# Designing a nanobody against RsmD

The target is 16S rRNA (guanine(966)-N(2))-methyltransferase RsmD from unclassified Betaproteobacteria.

Target sequence: MVRIIAGRWKRKQLIVLDKKNLRPTPSKIRETLFNWLTLRLDLSSALVLDLFCGSGALGIEAASRGAKQVNFIDSDQKVVDQLNYFIEGLGNPKNIKTYCKEAIEWLKLNQNAKFDLVFLDPPFESSLITETLPILYNQVNYNGYIYVEYDKEMNSLFDSIGFEVVRVGKSGAVRYCLITKK

Starting nanobody, numbered sequentially along its chain: QVQLQESGGGLVQAGGSLRLSCAASGRPILLLVVGWFRQAPGKEREFVAAILPVLGTTKYVDSVKGRFTISRDNSKNTVYLEMNSLKPEDTAVYYCGARNLTFDLIERPSEADYWGQGTQVTVSS

This is the structural model for those sequences.
């Protein structure tokens, strides 16, 4: 169970499927992230992408706090169905869209879309950060941000693509950061 | 401004090997689609091999499959063409061509926006 921290859906509960690879971002990390964003991004004008959305904790938090639009992507139909069920309970807000699709395929089909905030939290054992981050360089606006969760040092990758680290945090084995275009 | 510099060409006997380098500046190769092309005397520039940085996808012209390998080193901002079992018909000026990252390989010279100056490969029999 994951609670929305702030905004119009404060205290609403997201149901987390009991699946091996589903690991929702803890509320303390989500709170830290949105504190980082308060000084950097006007959510009310922000186009947001939750690219490996899982339970949707990050994207729903952004939407609850007033994001202009949030797109949720996950390749697992059961995950998307559960998220859609939750969104229906919110009254099907028009600024939320969900897609059951592989992340890279979705980005290809939507290659002209630009975003102000991207949540990038794929499974830790995958190469999906390395595969998606160069694509996202072209699809995140200047003055936009990418939030990345990862489990190994990636600063050289970020730098080599053209991103700089703005904030970094760590909780146990999980690393997380906010990056932007240089 | 993206600039490309080929190196590694030379004279080699048939059956030999060469490794060509395409060093990029002005933009990370992670943000480029890169291909190798070649031009023999009196012929049009033709596709040899290409690589997508995001999916690891490669493609080769049939005449070089199994003999040539395209690869990249992001830390050196360089794309390589390893050429083995060279034949006299591989003799040409080799060019790297690039464009800004898309989801498609570059397979024709018209699809590249940036070019290097070329490096001569001569394979003697």
């Amino acid at each position: 169970m994951v609670r929305i921290i702030a905004g119009r859906w404060k205290r609403k509960q997201l149901i987390v499927l009991d699946k091996k690879n589903l690991r929702p971002t803890p509320s303390k990390i989500r709170e830290t992230l949105f504190n980082w964003l308060t000084l950097r991004l006007d959510l009310s004008s922000a186009l947001v992408l939750d690219l490996f959305c899982g339970s949707g904790a990050l994207g729903i938090e952004a939407a609850s706090r007033g994001a202009k639009q949030v797109n949720f992507i996950d390749s697992d139909q059961k995950v998307v169905d559960q998220l859609n069920y939750f969104i229906e309970g919110l009254g099907n807000p028009k600024n939320i869209k969900t897609y059951c699709k592989e992340a890279i395929e979705w980005l290809k089909l939507n290659q002209n879309a630009k975003f102000d905030l991207v949540f990038l939290d794929p499974p830790f054992e995958s190469s999906l950060i390395t595969e998606t981050l160069p694509i996202l360089y072209n699809q995140v606006n200047y003055n936009g941000y990418i939030y990345v969760e990862y489990d190994k040092e990636m600063n050289s990758l970020f730098d080599s693509i053209g991103f700089e680290v703005v904030r970094v945090g760590k909780s146990g084995a999980v690393r997380y950061c906010l990056i932007t275009k240089k | 401004q993206v600039q490309l510099q080929e190196s590694g060409g030379g004279l080699v006997q048939a059956g030999g090997s060469l490794r060509l380098s395409c060093a990029a500046s002005g933009r990370p190769i992670l943000l480029l689609v890169v291909g190798w092309f070649r031009q023999a005397p009196g012929k049009e520039r033709e596709f040899v091999a290409a690589i997508l940085p995001v999916l690891g996808t490669t493609k080769y012209v049939d005449s070089v499959k199994g003999r040539f390998t395209i690869s990249r080193d992001n830390s050196k901002n360089t794309v390589y063409l390893e050429m083995n079992s060279l034949k006299p018909e591989d003799t040409a000026v080799y060019y790297c061509g690039a464009r800004n990252l898309t989801f498609d390989l570059i397979e024709r010279p018209s699809e590249a926006d940036y070019w290097g100056q070329g490096t001569q490969v001569t394979v003697s029999s």

All structures and binding outcomes here are computed predictions, not measurements.

## 1. p.Leu101Tyr + p.Asp104Asn

The binder's Leu101 and Asp104 lie in CDR3, with unknown contacts because the starting design cannot be placed reliably on the target. In which direction, if any, does predicted binding move?

Downward: it deteriorates, and the starting design stays. The mutant has no reliable placement either, so contacts cannot explain the decline.

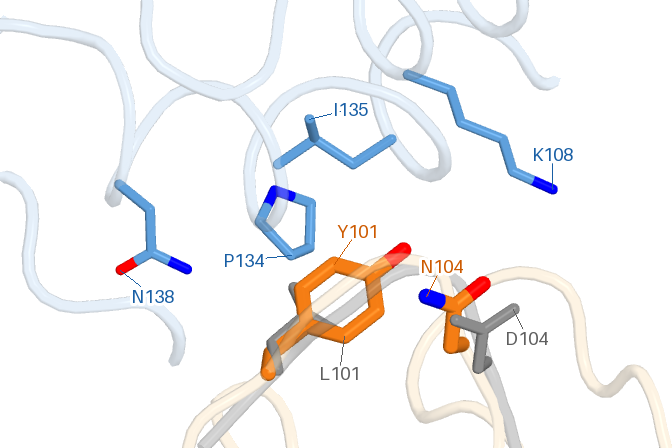
p.Leu101Tyr + p.Asp104Asn, with old side chains gray, new ones orange, and target Lys108, Pro134, Ile135 and Asn138 blue. Only one of the repeated predictions is pictured each time, with dashes for its possible hydrogen bonds; some don't hold up in repeat predictions, and the text doesn't count them.

## 2. p.Val54Ala + p.Leu55Ile

Val54 and Leu55, neighbors in the binder's CDR2, also have no established contacts. Is modelled binding tightened or loosened?

Greatly tightened, by the look of it, and this becomes the best design so far. The binder now takes a definite position, with Ala54 against target Pro134 and Ile55 against target Glu131. A small methyl group may let the loop approach the proline ring, while isoleucine's branch near the backbone may steady it. Neither mutation can be credited alone.

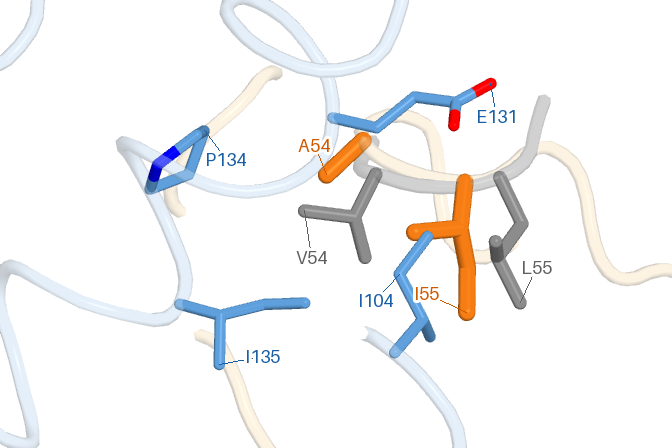
p.Val54Ala + p.Leu55Ile beside target Ile104, Glu131, Pro134 and Ile135.

## 3. p.Leu31Phe + p.Leu101Gly

Leu31 in CDR1 touches target Pro134 and Ile161, while Leu101 in CDR3 touches Pro134 and Ile135. Are these mutations predicted to make the binder less effective?

Yes, far less effective. The mutant has no dependable position on the target. Phenylalanine may crowd the site, while glycine removes a hydrophobic side chain and probably makes CDR3 more flexible.

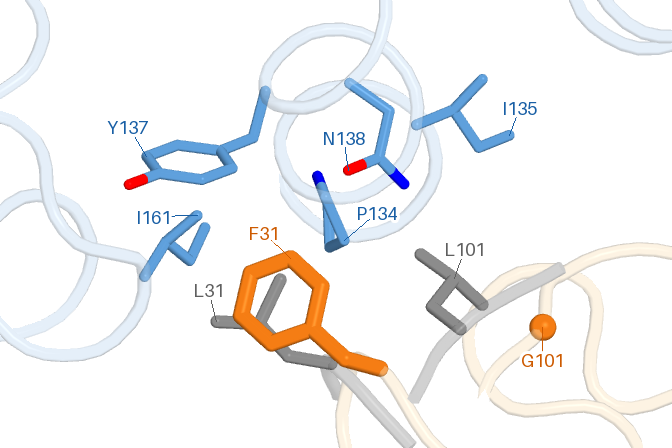
p.Leu31Phe + p.Leu101Gly near target Pro134, Ile135 and Ile161.

## 4. p.Leu101Arg + p.Phe103Leu

In CDR3, Leu101 rests on target Pro134 and Ile135, and Phe103 meets target Leu107, Lys108, Gln111 and Ile135. Which way does computed binding shift?

Sharply downward. No convincing complex emerges. Arginine brings a charge to a nonpolar patch, and leucine may be too small to span the surface that the phenyl ring covers.

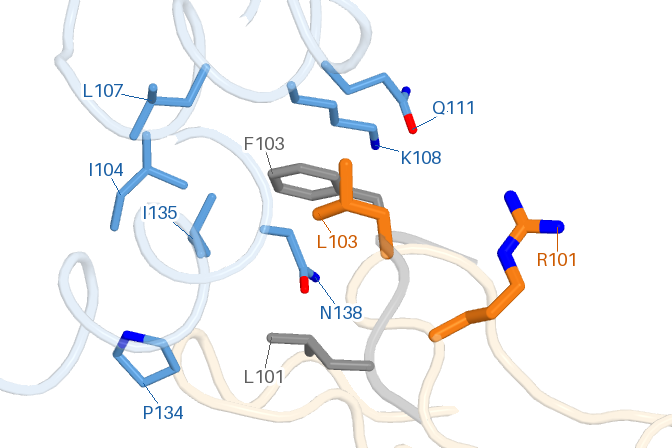
p.Leu101Arg + p.Phe103Leu laid onto the earlier design's pose, with target Leu107, Lys108, Gln111, Pro134 and Ile135.

## 5. p.Ala54Tyr + p.Phe103Glu

The binder's Ala54 sits against target Pro134, and its Phe103 against target Leu107, Lys108, Gln111 and Ile135. Is binding expected to tighten or loosen?

To loosen considerably, it seems. The binder's placement becomes uncertain. Tyrosine may not fit where a methyl group does, and glutamate would pay a price for shedding water in the largely hydrophobic phenylalanine site.

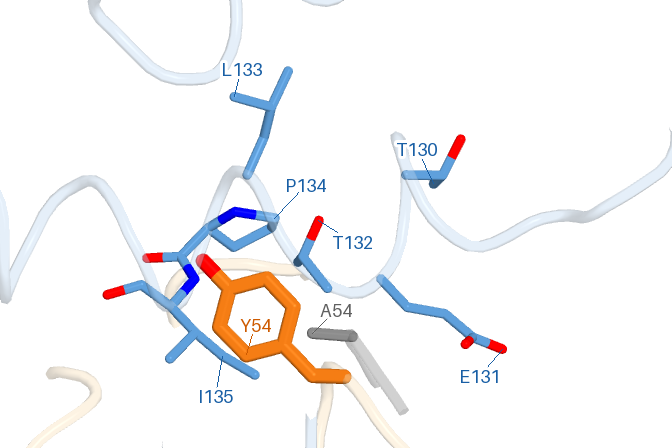
p.Ala54Tyr overlaid on the earlier design's pose, near target Thr130, Glu131 and Pro134.

## 6. p.Leu31Val + p.Ile55Leu + p.Ile106Leu

Binder Leu31 contacts target Pro134 and Ile161, binder Ile55 contacts target Glu131, and Ile106 in CDR3 has no lasting partner. Does this trio render the binder less effective in the model?

Yes, much less. Val31 keeps only Ile161, Leu55 moves to target Ile104, and Leu106 remains unengaged. The unchanged binder Ala54 also loses Pro134, suggesting that even conservative swaps can disturb neighboring packing.

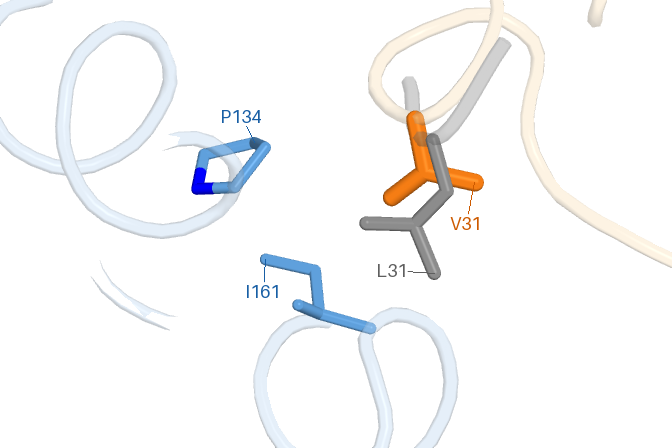
p.Leu31Val with target Pro134 and Ile161.

## 7. p.Leu31Ala + p.Ile55Leu

The binder's Leu31 lies against target Pro134 and Ile161, and its Ile55 against target Glu131. What is the direction of any predicted change in binding?

Downward, by a wide margin. Ala31 only grazes Pro134, and Leu55 again trades Glu131 for target Ile104. Reduced packing in CDR1, a shifted CDR2, or both could be responsible.

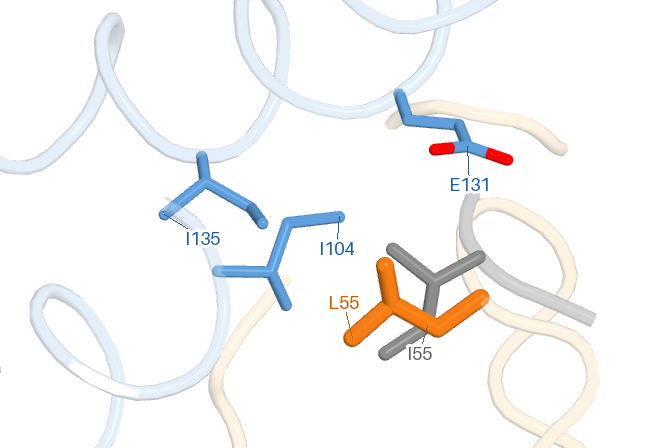
p.Ile55Leu among target Ile104, Glu131 and Ile135.

## 8. p.Leu30Phe + p.Leu31Trp + p.Leu101Asn

Three binder leucines surround target Pro134, with Leu30 and Leu31 also reaching target Ile161, and Leu101 target Ile135. Does replacing them tighten or loosen modelled binding?

It appears to loosen it greatly. No trustworthy arrangement remains. Two aromatic side chains may overfill the CDR1 site, and polar asparagine seems a poor substitute on a hydrophobic surface.

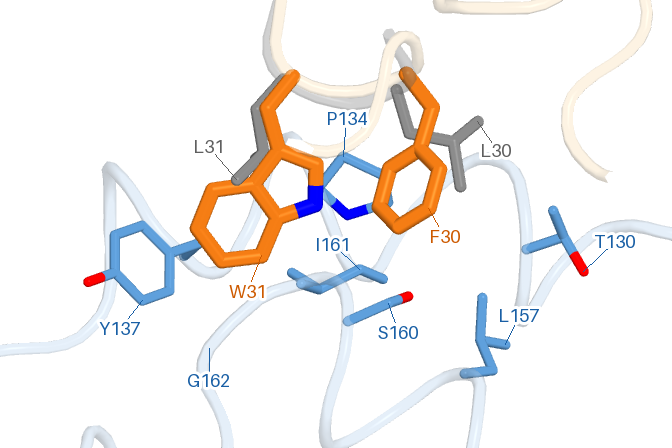
p.Leu30Phe + p.Leu31Trp superimposed on the earlier design's pose, with target Thr130, Pro134, Tyr137 and Ile161.

## 9. p.Leu31Ala + p.Phe103Gln

Binder Leu31 covers target Pro134 and Ile161, while binder Phe103 spans target Leu107, Lys108, Gln111 and Ile135. Is the mutant expected to bind less effectively?

Yes, far less effectively. It cannot be positioned with any certainty. Both mutations remove hydrophobic surface, which plausibly weakens the hold of CDR1 and CDR3 at once.

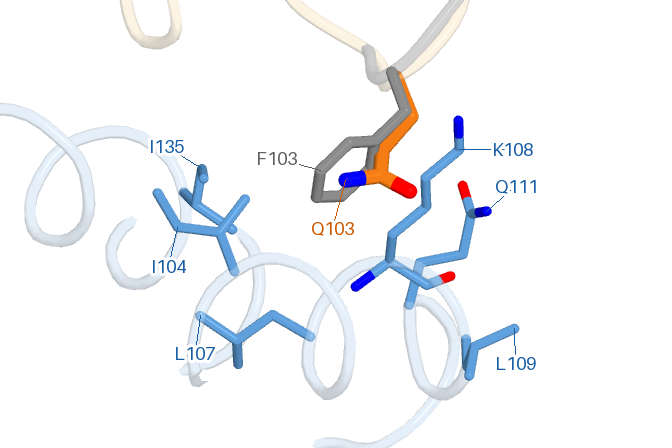
p.Phe103Gln laid onto the earlier design's pose, facing target Leu107, Lys108, Gln111 and Ile135.

## 10. p.Leu30Val + p.Leu31Ile + p.Leu101Ala

The binder's Leu30 and Leu31 share target Pro134 and Ile161, and its Leu101 meets target Pro134 and Ile135. Does computed binding move up, down or not at all?

Steeply down. The model finds no clear binding mode. All three replacements are nonpolar, so hydrophobicity alone seems insufficient; reach and shape probably matter too.

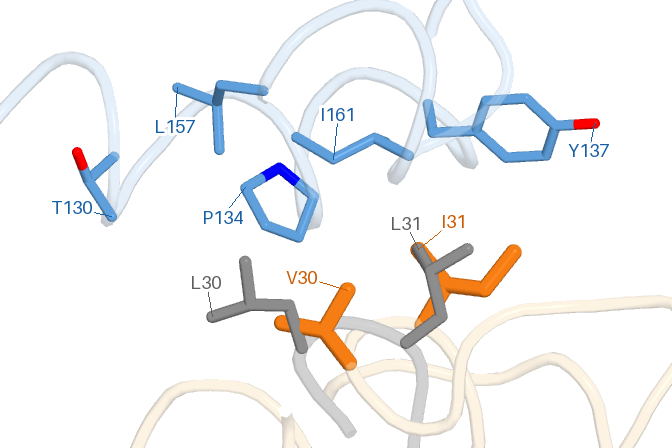
p.Leu30Val + p.Leu31Ile near target Thr130, Pro134, Leu157 and Ile161.

## 11. p.Pro28Arg + p.Leu31Asn + p.Phe103Ile

In CDR1, Pro28 touches target Ser160, and Leu31 target Pro134 and Ile161. In CDR3, Phe103 touches target Leu107, Lys108, Gln111 and Ile135. Is predicted binding tighter or looser after these mutations?

Much looser, apparently. The complex is no longer well defined. Losing the flat aromatic ring is a plausible cause, though the added charge and polarity in CDR1 may contribute.

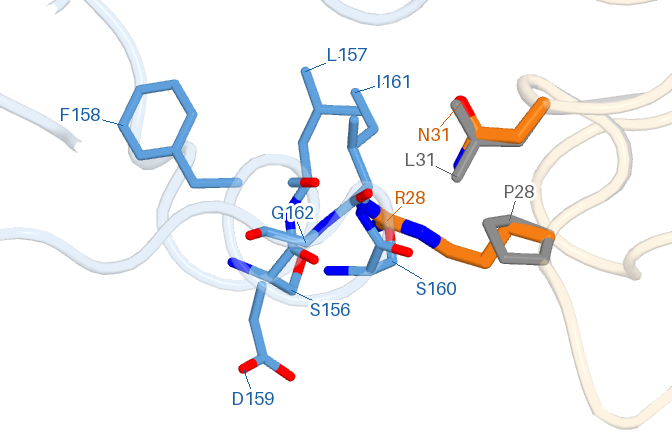
p.Pro28Arg + p.Leu31Asn overlaid on the earlier design's pose, beside target Leu157, Ser160 and Ile161.

## 12. p.Ile55Leu + p.Leu101Tyr

Binder Ile55 leans on target Glu131, and binder Leu101 on target Pro134 and Ile135. Does this pair make the modelled binder less effective?

Yes, drastically so. Its position on the target is unresolved. Tyrosine may be too long and rigid for the leucine site, but p.Ile55Leu also appears in earlier losses, so the blame cannot be assigned.

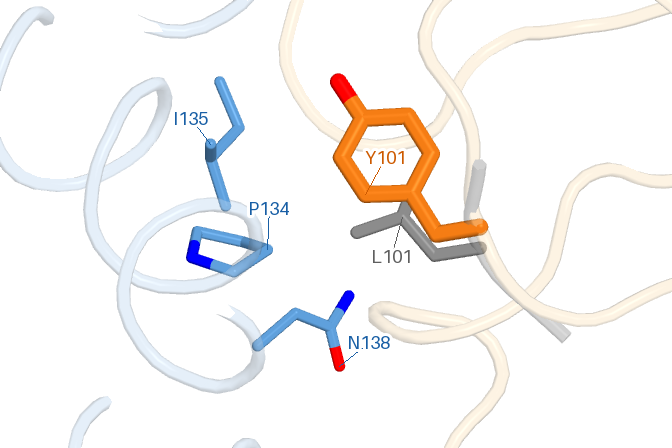
p.Leu101Tyr with target Pro134, Ile135 and Asn138.

## 13. p.Leu31Thr + p.Asn100Asp

Binder Leu31 contacts target Pro134 and Ile161, whereas Asn100 in CDR3 has no persistent contact. In which direction does predicted binding go?

Upward: it improves, and both mutations join the best design so far. Thr31 keeps only Ile161, and Asp100 finds no lasting partner. Binder Leu30 leaves Pro134 and Ile161 for target Thr130, binder Ile55 adds target Ile104, and binder Leu101 gains a backbone hydrogen bond to target Asn138.

The gain may come from this resettling of the loops. Valine at binder position 31 also keeps only Ile161, yet belongs to a losing mutant, so that contact alone does not explain the result.

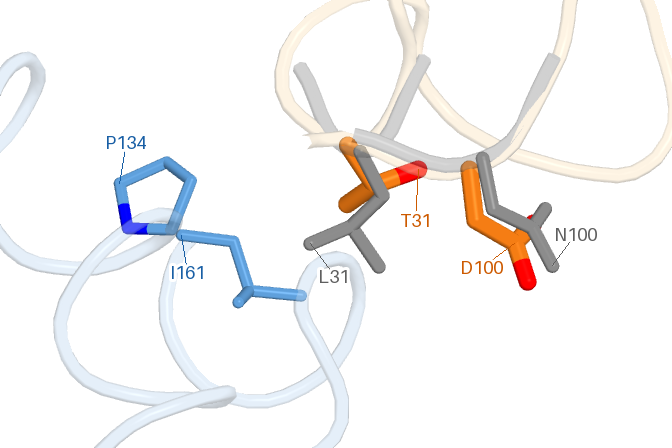
p.Leu31Thr + p.Asn100Asp with target Pro134 and Ile161.

## 14. p.Leu30Phe + p.Leu101Val

Binder Leu30 now touches target Thr130, while binder Leu101 meets target Pro134 and Ile135 and has its backbone hydrogen bond to Asn138. Is computed binding tightened or loosened?

Severely loosened, by the look of it. No credible placement survives. Valine may be too short to fill the Leu101 site, and phenylalanine may be awkwardly large in CDR1.

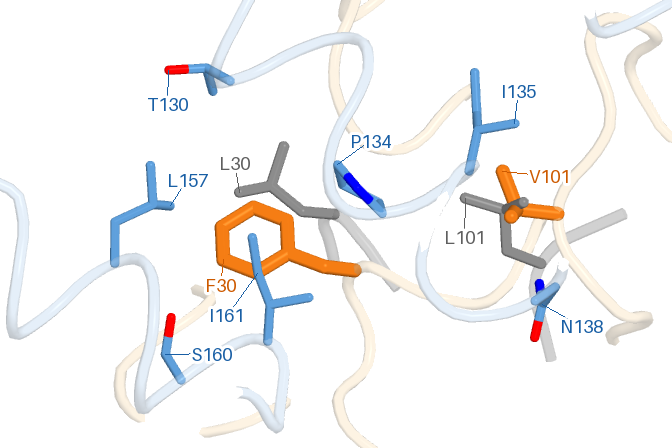
p.Leu30Phe + p.Leu101Val near target Thr130, Pro134, Ile135 and Asn138.

## 15. p.Leu52Asn + p.Ile55Leu

In CDR2, Leu52 makes no consistent contact, and Ile55 lies against target Ile104 and Glu131. Are these mutations predicted to leave the binder less effective?

Yes, less effective. Asn52 remains without a partner, while Leu55 keeps both contacts and adds target Ile135. The contacts therefore do not explain the loss, which might reflect a change in the loop's own shape or stability.

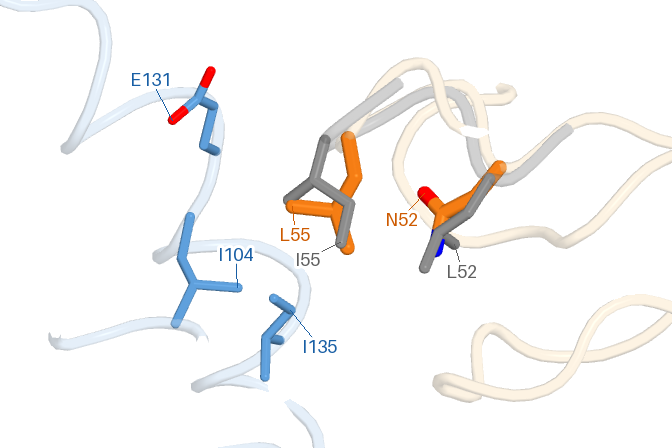
p.Leu52Asn + p.Ile55Leu beside target Ile104, Glu131 and Ile135.

## 16. p.Leu30Tyr + p.Ala54Thr

The binder's Leu30 rests on target Thr130, and its Ala54 on target Pro134. Which way, if at all, does modelled binding change?

It deteriorates greatly. The mutant lacks a reliable docking position. Valine, tyrosine and threonine at binder position 54 all occur in such designs, which suggests little room beside Pro134, although none is tested alone and Tyr30 could also interfere.

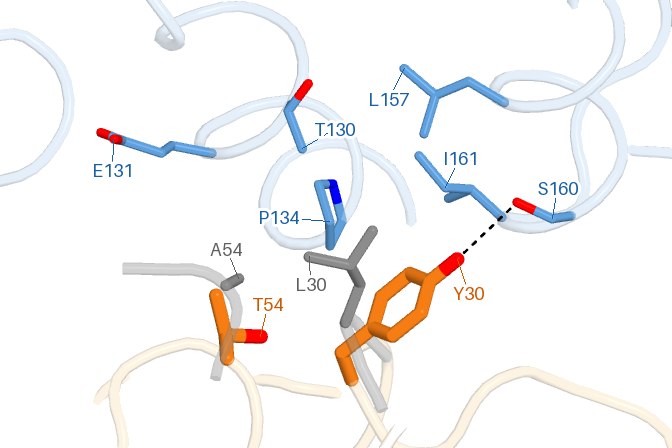
p.Leu30Tyr + p.Ala54Thr with target Thr130, Glu131, Pro134 and Ile161.

## 17. p.Pro28Ile + p.Pro53Ala + p.Asp113Lys

Pro28 in CDR1 touches target Ser160, while Pro53 in CDR2 and Asp113 in CDR3 have no regular partners. Is binding expected to be tighter or looser?

Far tighter, it seems, and this becomes the best design so far. Ile28 still touches Ser160, and neither Ala53 nor Lys113 steadily engages the target, so contacts do not account for the gain. Removing two prolines may relax the loops, or the charge reversal may help indirectly; the effects cannot be separated.

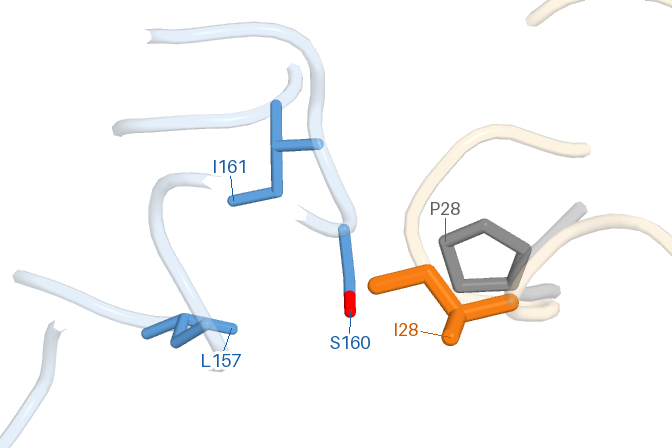
p.Pro28Ile near target Leu157, Ser160 and Ile161.

## 18. p.Leu101Phe + p.Phe103Leu

Binder Leu101 engages target Pro134, Ile135 and Asn138, and binder Phe103 engages target Leu107, Lys108, Gln111 and Ile135. Is exchanging their side chains predicted to make the binder less effective?

Yes, far less effective. The binder no longer settles in a clear position. The loop's composition is unchanged, so its hydrophobic sites probably need particular shapes.

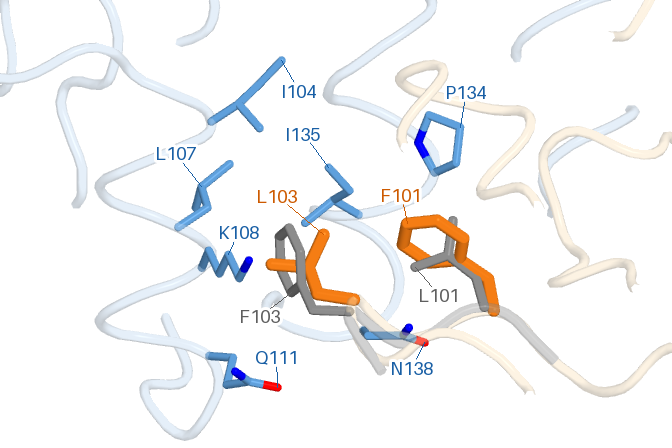
p.Leu101Phe + p.Phe103Leu superimposed on the earlier design's pose, with target Leu107, Lys108, Gln111, Pro134 and Ile135.

## What this target wants from a binder

The best design overall is mutant 17, predicted to bind far better than the start through a confidently modelled interface. It carries p.Pro28Ile + p.Leu31Thr + p.Pro53Ala + p.Val54Ala + p.Leu55Ile + p.Asn100Asp + p.Asp113Lys.

Final sequence: QVQLQESGGGLVQAGGSLRLSCAASGRIILTLVVGWFRQAPGKEREFVAAILAAIGTTKYVDSVKGRFTISRDNSKNTVYLEMNSLKPEDTAVYYCGARDLTFDLIERPSEAKYWGQGTQVTVSS

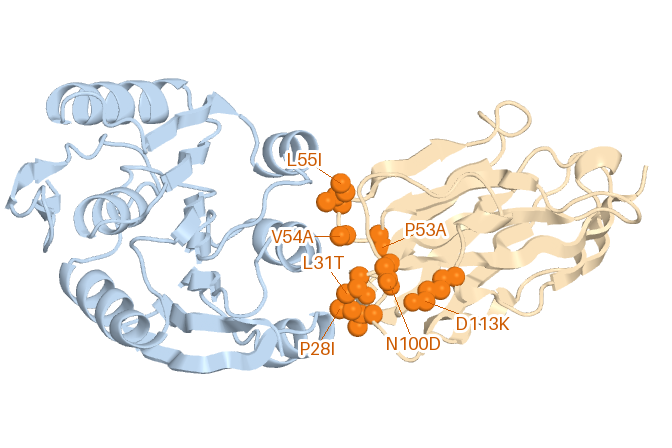
The whole final complex, with the target pale blue, the binder pale orange, and side chains that differ from the start as orange spheres.

The predictions favor closely fitted, mostly nonpolar packing against the target's helices. Every mutant combines mutations, so preferences at single positions are inferences.

In CDR3, they favor leucine at 101 against target Pro134 and Ile135, with a backbone hydrogen bond to Asn138, and phenylalanine at 103 across target Leu107, Lys108, Gln111 and Ile135. Every mutant that replaces either fares worse. In CDR2, they favor a small alanine at 54 against target Pro134 and isoleucine at 55 against target Ile104 and Glu131. In CDR1, the moderately sized Ile28, Leu30 and Thr31 meet target Ser160, Thr130 and Ile161, respectively. Binder Ala53, Asp100 and Lys113 accompany predicted gains without steady contacts of their own.

The predictions argue against aromatic bulk at binder positions 30 and 31, anything larger than alanine at 54, leucine at 55, and charged, polar or differently sized side chains at 101 and 103.